User: The target is a DinB-like domain-containing protein from Actinomycetes: MASGPTVRTVDDWTEELLGQLELHWARQLRPRWEGLNDDEYFSEPAPGAWGLRWRPAGEGPDRLVGDYAVPPPEPAPVTTIGWRIRHLVGVVTGMRAMPPFAGEPFDVLGFASPPTATGALAQLDDAVARWSADVRALGASRLTDPAGPPDAAVTGWSVAGIVLHVHRELIHHGAEISLLRDLYAAGSLTAGGPRPVRGR

The starting nanobody, numbered sequentially along the chain, is: EVQLVESGGGLVQAGGSLRLSCAASGSTFNFKYLGWYRQAPGKQRVVVASIILFGIRIYSNSVKGRFTISRDNAKNTVYLQMNSLKPEDTAVYYCWLYLGSGRNYWGQGTQVTVSS

This is the structural model for those sequences.
């Protein structure tokens, strides 16, 4: 018995989800960050902005890390571009380190941020590339499985829900990076706040 | 409107245990961070334990090893298991839930009293 043409449904939802992210990344986000320099990277949009700081001497490895507090301050602080890039690296790489992904253990609070904009963009580019590869390696059959780190807001979400969460974070905070850069270029931010210094 | 209902407080002898619960209702649950704070008489409210990114638990030094925070997303509930209680743990304990963007929600508090 011959069948007529079959209307094909989308049967590789992994590629649909990654295709939307990769299109947005390639067309809307990453080109906006070409030529990002260190003055932009460290520029504080307002007093009290969260940014990157060298760990104080004697408090573990000599690393540039991001400001944080629990509870977060009220009102929520604005941040430097560097802080937002660090946040995205942390979300993407931290999620890759948790089931169902098989990435290496990752110190989300204590990992090193590069001291340059070029280094930070390379770190984020690598994180996003590894994310795409890991999602492809899981495959579409895993998308409905429950997953998520234990005792987190995303605990028990479907793999697809976690993928969409990471993609929402990239789009949302990526747009914030782009806006901060536009404001800097327009002269609406204080040019070049203090650079972090070691041991001072 | 988010409503937080705390329970499990009370009077206990030093060395004893209590388990505090905080049930959240009135909105879509998926708070970004959550935790327990306490306020002793005449003191400021201070963090005791919190769950932040990726389920990372942070404890104040005074409670590490004695207290355990956990959450149950299906029940919209957060817990604080308090073991080896000391008189200095006497305080009003407040549930704290954080949705992001400066949106904090606090419970009314539950009294914990540890007698010697």
């Amino acid at each position: 018995m011959a069948s007529g043409p079959t209307v094909r449904t989308v049967d590789d939802w992994t590629e649909e989800l990654l295709g939307q992210l990769e299109l947005h990344w390639a067309r809307q986000l990453r080109p906006r960050w070409e030529g990002l320099n260190d003055d932009e990277y460290f520029s504080e949009p307002a007093p009290g902005a969260w940014g990157l700081r060298w760990r104080p001497a004697g408090e573990g490895p000599d690393r540039l890390v991001g400001d944080y507090a629990v509870p977060p301050p009220e009102p929520a602080p604005v941040t430097t571009i560097g802080w937002r890039i660090r946040h995205l690296v942390g979300v993407v790489t931290g999620m890759r380190a948790m089931p169902p992904f098989a990435g290496e253990p990752f110190d989300v609070l204590g990992f090193a941020s590069p001291p340059t904009a070029t280094g930070a963009l390379a770190q984020l580019d690598d994180a996003v590339a590894r994310w795409s590869a890991d999602v492809r390696a899981l495959g579409a059959s895993r998308l409905t499985d429950p997953a998520g780190p234990p005792d987190a807001a995303v605990t028990g979400w479907s793999v697809a829900g976690i993928v969409l969460h990471v993609h929402r974070e990239l789009i949302h905070h990526g747009a914030e990076i782009s806006l901060l850069r536009d404001l800097y270029a327009a002269g609406s931010l204080t040019a070049g706040g203090p650079r972090p210094v070691r041991g001072r | 409107e988010v409503q937080l209902v705390e329970s499990g407080g009370g009077l206990v002898q030093a060395g004893g245990s209590l388990r505090l619960s905080c049930a959240a209702s009135g909105s879509t649950f998926n708070f970004k961070y959550l935790g327990w704070y306490r306020q002793a008489p005449g003191k400021q409210r201070v963090v005791v334990a919190s769950i932040i990114l990726f389920g990372i638990r942070i404890y104040s030094n005074s409670v590490k090893g004695r207290f355990t925070i956990s959450r149950d997303n299906a029940k919209n509930t957060v817990y604080l298991q308090m073991n080896s209680l000391k008189p200095e743990d006497t305080a009003v304990y407040y549930c704290w839930l954080y949705l992001g963007s400066g949106r904090n929600y606090w419970g009314q508090g539950t009294q914990v009293t540890v007698s010697s």

Reply: Every structure and change in binding described here is a prediction rather than a measurement.

User: What does Arg57Tyr do in the nanobody's CDR2?

Reply: It is predicted to diminish binding sharply. Arg57 forms a salt bridge with target Asp151, which neutral tyrosine cannot do. The variant has no reliable pose, but losing that charge is a plausible cause.

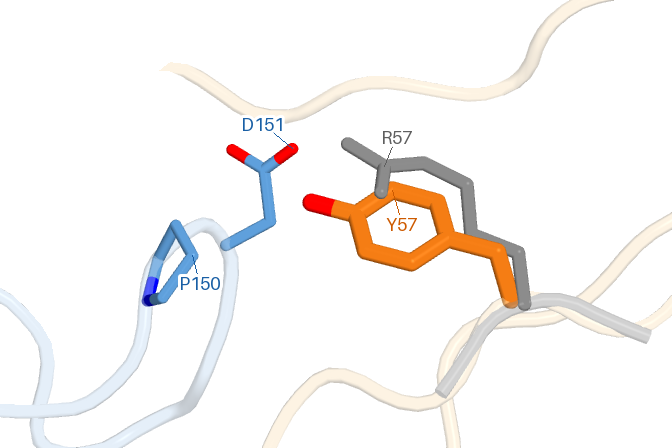
Arg57Tyr, overlaid on the earlier pose near target Pro150 and Asp151, with the old side chain gray, the new one orange and target residues blue. These views use one predicted model apiece and draw its polar contacts as dashes; the text goes by what most predictions agree on, which may be fewer bonds.

User: And Trp96Phe/Asn104Ser in CDR3?

Reply: The pair is computed to be unfavorable. Trp96 spans target Val70, Pro71 and Pro72, while the smaller phenylalanine keeps only Pro71. Serine also loses Asn104's hydrogen bond to target Glu74. New contacts from CDR1 apparently do not compensate.

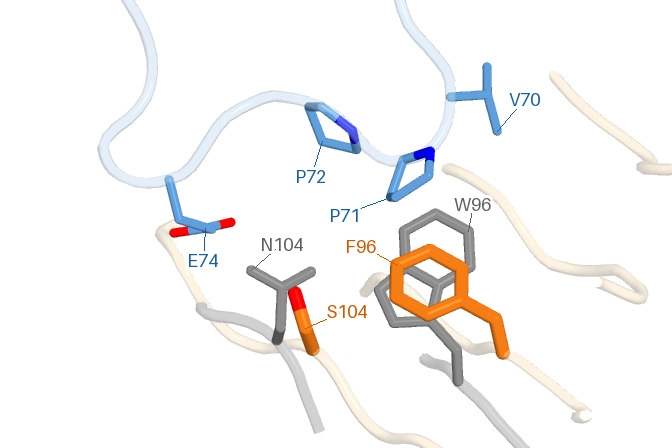
Trp96Phe/Asn104Ser with target Val70, Pro71, Pro72 and Glu74.

User: What about Ile58Val in CDR2?

Reply: Predicted binding is essentially unchanged. Ile58 only grazes target Val70 and valine makes no lasting contact, so little seems to be at stake. The starting design stays.

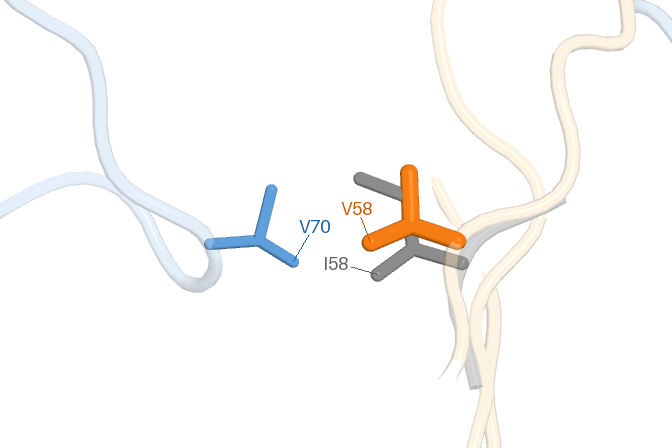
Ile58Val with target Val70.

User: How does Tyr33Leu/Phe54Leu fare?

Reply: It is predicted to destabilize the complex. Tyr33 in CDR1 rests on target Pro72, and Phe54 in CDR2 lies against target Val91, Gly94, Met95 and Met98. Leucines may cover these surfaces less well, though the variant's placement is uncertain.

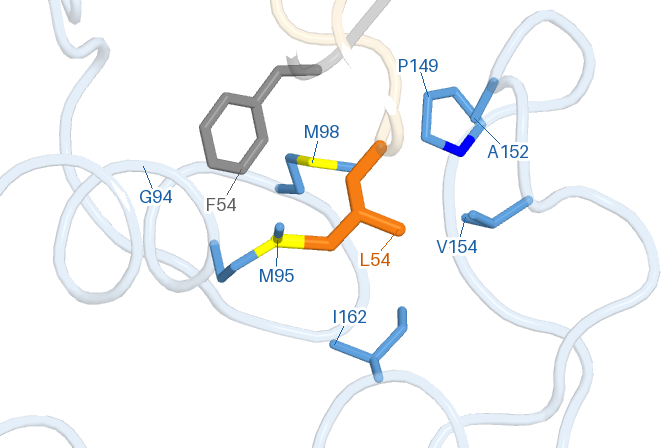
Phe54Leu with target Gly94, Met95, Met98 and Pro149.

User: And Tyr33Asp/Gly55Ala?

Reply: This is computed to be highly unfavorable. Aspartate replaces the ring on target Pro72 with a charge, and alanine adds bulk where Gly55 skims target Pro150, Asp151 and Ala152. With no dependable pose, either could be responsible.

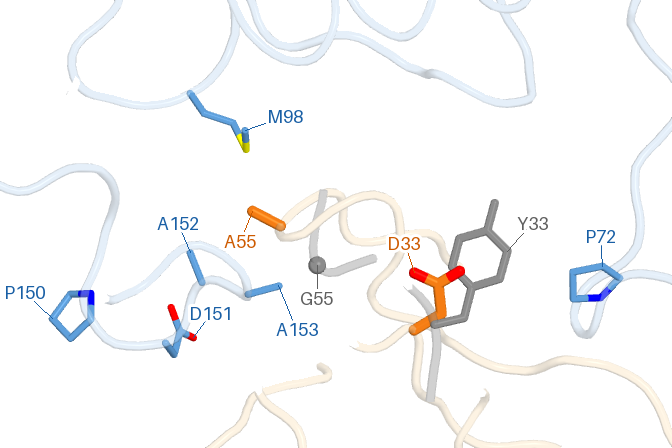
Tyr33Asp/Gly55Ala with target Pro72, Pro150, Asp151 and Ala152.

User: What happens with Ile56Glu/Gly102Arg?

Reply: Binding is predicted to diminish greatly. Ile56 in CDR2 meets target Val108, a nonpolar partner ill-suited to glutamate. Gly102 in CDR3 brushes target Glu74, but the pose is too uncertain to say whether arginine pairs with it.

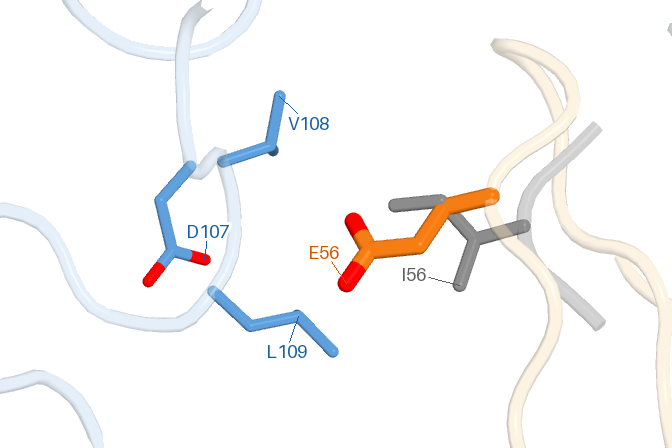
Ile56Glu with target Asp107, Val108 and Leu109.

User: And Ile52Leu/Gly55Tyr in CDR2?

Reply: These mutations are computed to be unfavorable. Leucine reshapes a side chain lying against target Val70 and Leu109, and tyrosine may crowd the target loop around Asp151. The new contacts cannot be placed reliably.

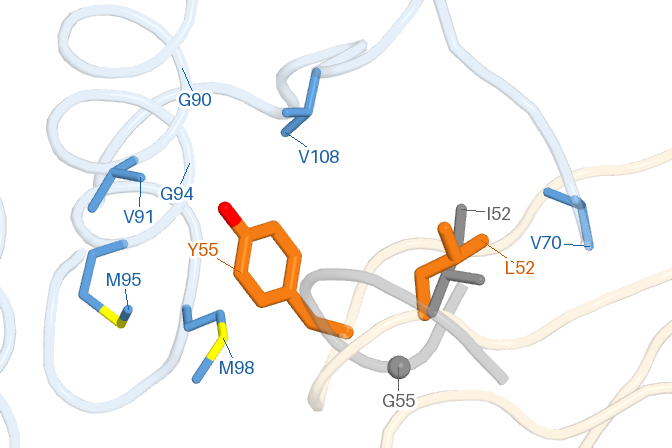
Ile52Leu/Gly55Tyr with target Val70, Val91, Met95, Met98 and Val108.

User: What about Phe31Leu/Asn104Phe?

Reply: The prediction is a destabilized complex. Phe31 in CDR1 has only a glancing contact with target Ala153, while phenylalanine cannot replace Asn104's side-chain hydrogen bonding near target Glu74. That may matter, but no trustworthy pose emerges.

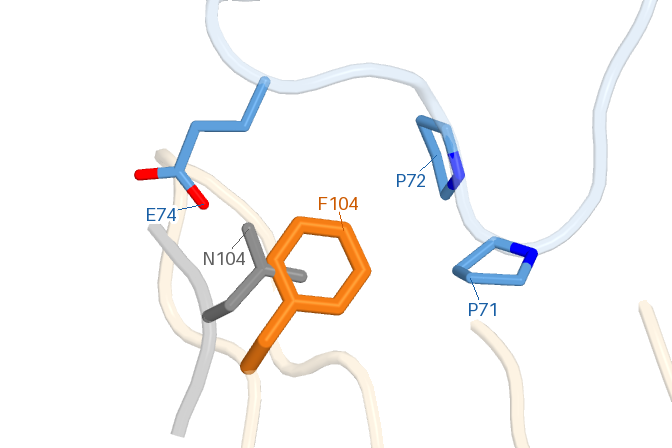
Asn104Phe with target Pro71, Pro72 and Glu74.

User: What does Ile58Glu do?

Reply: It is predicted to boost binding strongly. Where isoleucine hardly reaches target Val70, glutamate hydrogen-bonds to target Tyr68, and the nanobody's Leu53 settles against target Val108. Since valine changed little, a polar group probably suits this spot. This becomes the best design so far.

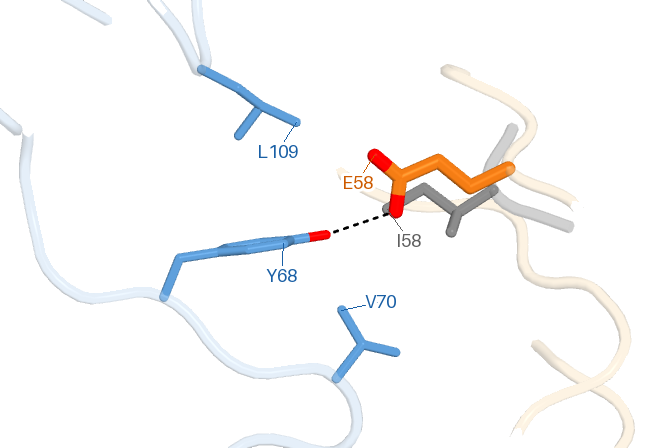
Ile58Glu with target Tyr68, Val70 and Leu109.

User: Building on that, what about Ile52Val/Arg57Lys?

Reply: The pair is computed to be favorable and is carried forward. Ile52 touches target Tyr68 and Val70 in this design, and valine retains Val70. Lysine keeps the salt bridge to target Asp151 and also nestles against it. Their separate contributions are unknown.

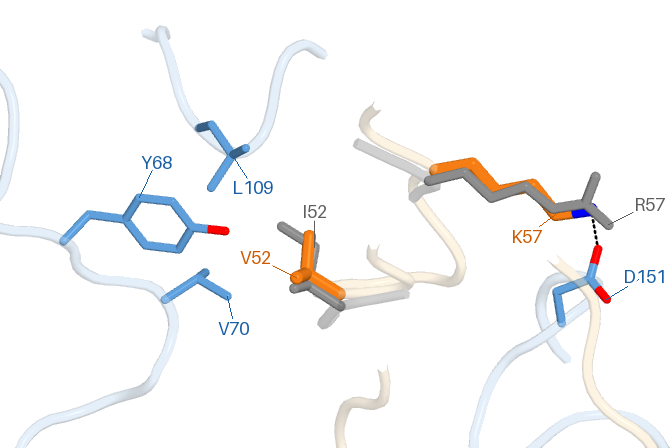
Ile52Val/Arg57Lys with target Tyr68, Val70, Leu109 and Asp151.

User: And Ser50Asn/Leu53Met in CDR2?

Reply: Together they are predicted to stabilize the complex, making this the best design so far. Asparagine firms up serine's faint contact with target Val70. Leu53 by now only skims target Val108 and Leu109, whereas flexible methionine lies against Tyr68 and Leu109. The closer fit may outweigh a lost hydrogen bond from the nanobody's Asn30 to the target Ala153 backbone.

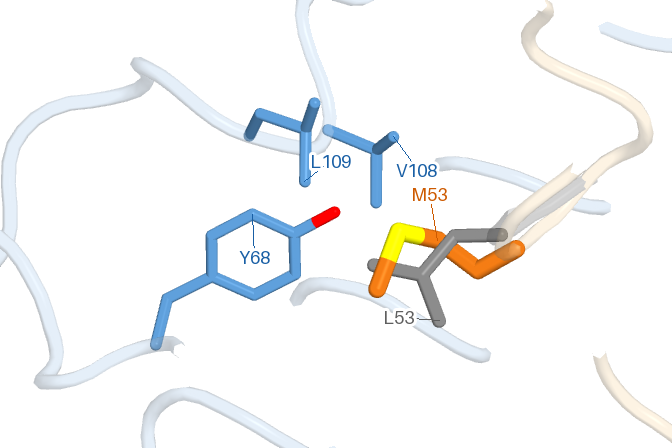
Leu53Met with target Tyr68, Val108 and Leu109.

User: How does Gly55Phe/Tyr98Gly do?

Reply: A large drop in binding is predicted. Phe55 reaches target Met98 and Ala152, but glycine removes the CDR3 ring resting on target Pro72. The nanobody's Asn30, Ile51 and Met53 also lose contacts, suggesting a shifted fit that the new contacts cannot offset.

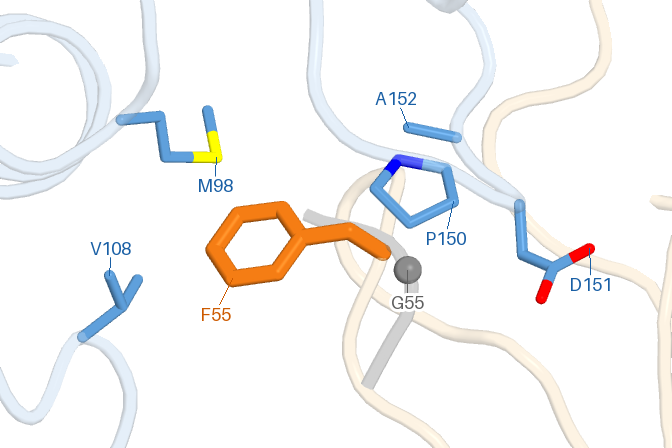
Gly55Phe with target Met98, Pro150, Asp151 and Ala152.

User: What about Asn50Val/Gly102Arg?

Reply: This is computed to be very unfavorable. Valine keeps the contact with target Val70. Gly102 lightly borders target Pro73 through Ala76, but arginine merely brushes Pro75 and forms no salt bridge with Glu74. The nanobody's Val52 and Met53 slip off target Val70 and Tyr68, which may contribute.

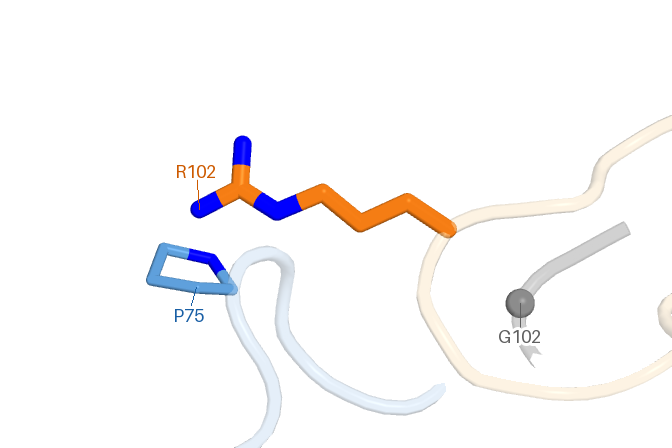
Asn50Val/Gly102Arg's position 102 beside target Pro75, with the old binder overlaid on the new pose.

User: And Phe54Ile/Gly102Ala?

Reply: The complex is predicted to be heavily destabilized. Phe54 now covers target Val91, Gly94, Met95, Met98, Val108 and Pro149, while isoleucine keeps only Gly94 and Met98, probably underfilling the site. Ala102 just grazes target Glu74, and the nanobody's Asn104 and Trp106 lose their hold on target Pro72 and Pro71, so both mutations may count.

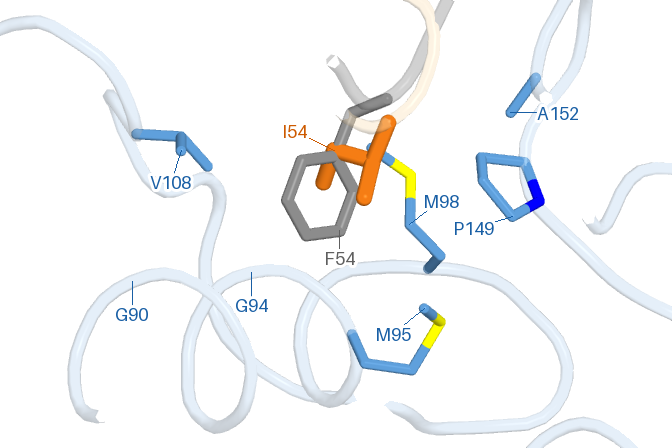
Phe54Ile with target Gly94, Met95, Met98, Val108 and Pro149.

User: What does Phe54Trp do alone?

Reply: It is predicted to diminish binding. The larger ring gains target Gly90 but gives up Gly94 and Pro149, and the nanobody's Met53 trades target Tyr68 for Val108. Shape seems to matter here beyond simple bulk.

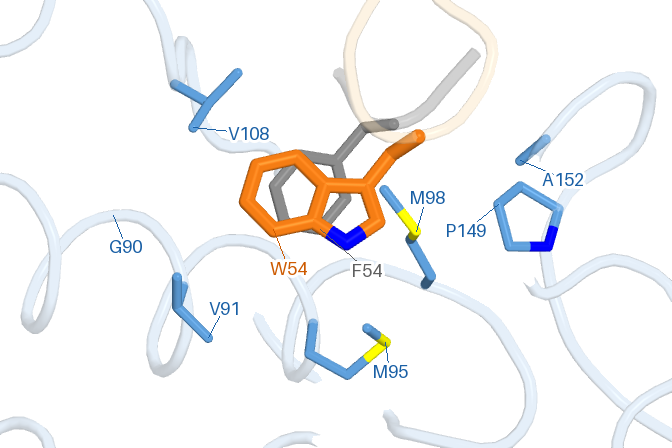
Phe54Trp with target Gly90, Val91, Met95, Met98 and Val108.

User: And Phe54Ser/Tyr98Val?

Reply: The change is computed to be severely unfavorable. Small, polar serine replaces the ring in the target's hydrophobic patch, and valine replaces the one on target Pro72. Both losses are plausible causes, though the pose is unresolved.

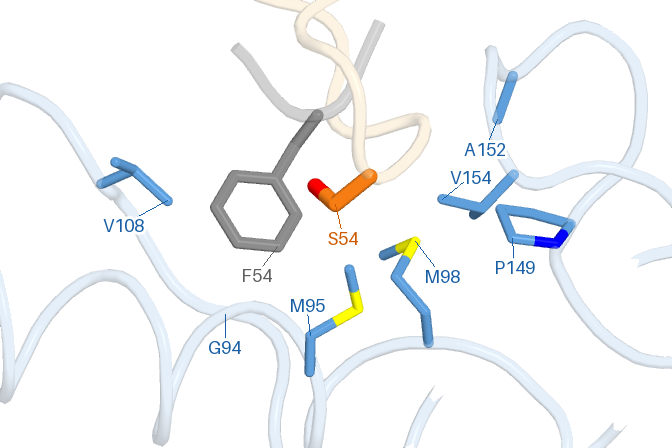
Phe54Ser with target Gly94, Met95, Met98, Val108 and Pro149.

User: What about Phe31Leu/Tyr33Leu?

Reply: Predicted binding is diminished. Leu31 still skims target Ala153 and Leu33 still meets target Pro72, so their own contacts do not explain it. Indirect effects might, as the nanobody's Asn30, Met53 and Phe54 lose target Ala153, Tyr68 and Pro149, respectively.

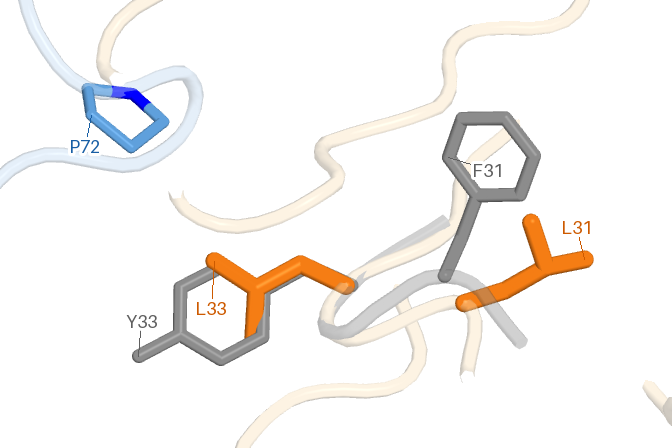
Phe31Leu/Tyr33Leu with target Pro72.

User: Which design comes out best overall?

Reply: The one carrying Ser50Asn/Ile52Val/Leu53Met/Arg57Lys/Ile58Glu, all in CDR2. It is predicted to bind far better than the start, with a confidently modelled interface: EVQLVESGGGLVQAGGSLRLSCAASGSTFNFKYLGWYRQAPGKQRVVVANIVMFGIKEYSNSVKGRFTISRDNAKNTVYLQMNSLKPEDTAVYYCWLYLGSGRNYWGQGTQVTVSS

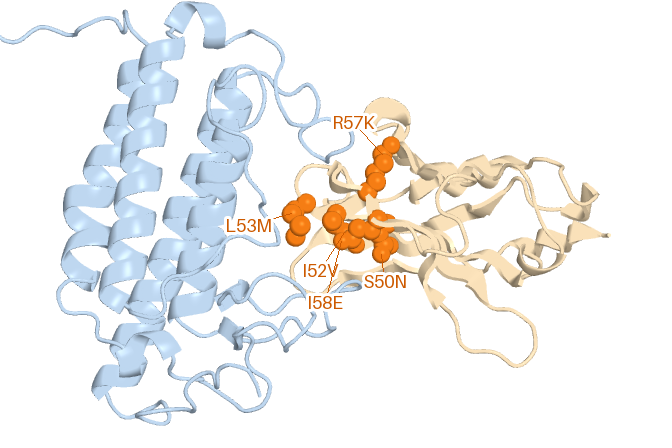
The final complex, with the target pale blue, the nanobody pale orange and mutated side chains as orange spheres.

User: What does this target want from a binder?

Reply: The predictions favor phenylalanine at nanobody position 54, filling the hydrophobic patch around target Val91, Met95 and Met98. They also favor a positive charge at 57 for target Asp151, and aromatic rings at 33, 96 and 98 along target Pro71 and Pro72, backed by framework Tyr37 and Trp106. Asn104 hydrogen-bonds to that target loop, while framework Arg71 and Asn73 hold the one around target Ala152.

Against target Tyr68, Val70 and Leu109, the preferred set is Asn50, Val52, Met53 and a nonpolar Ile56. Glutamate at 58 gives the clearest predicted gain, although its hydrogen bond to target Tyr68 is not a steady feature of the final model.

The predictions argue against removing the charge at 57, resizing Phe54, shrinking the aromatic rings or replacing Gly55 and Gly102. Much of this rests on paired mutations, including every change to those glycines, so the role of each position remains an inference.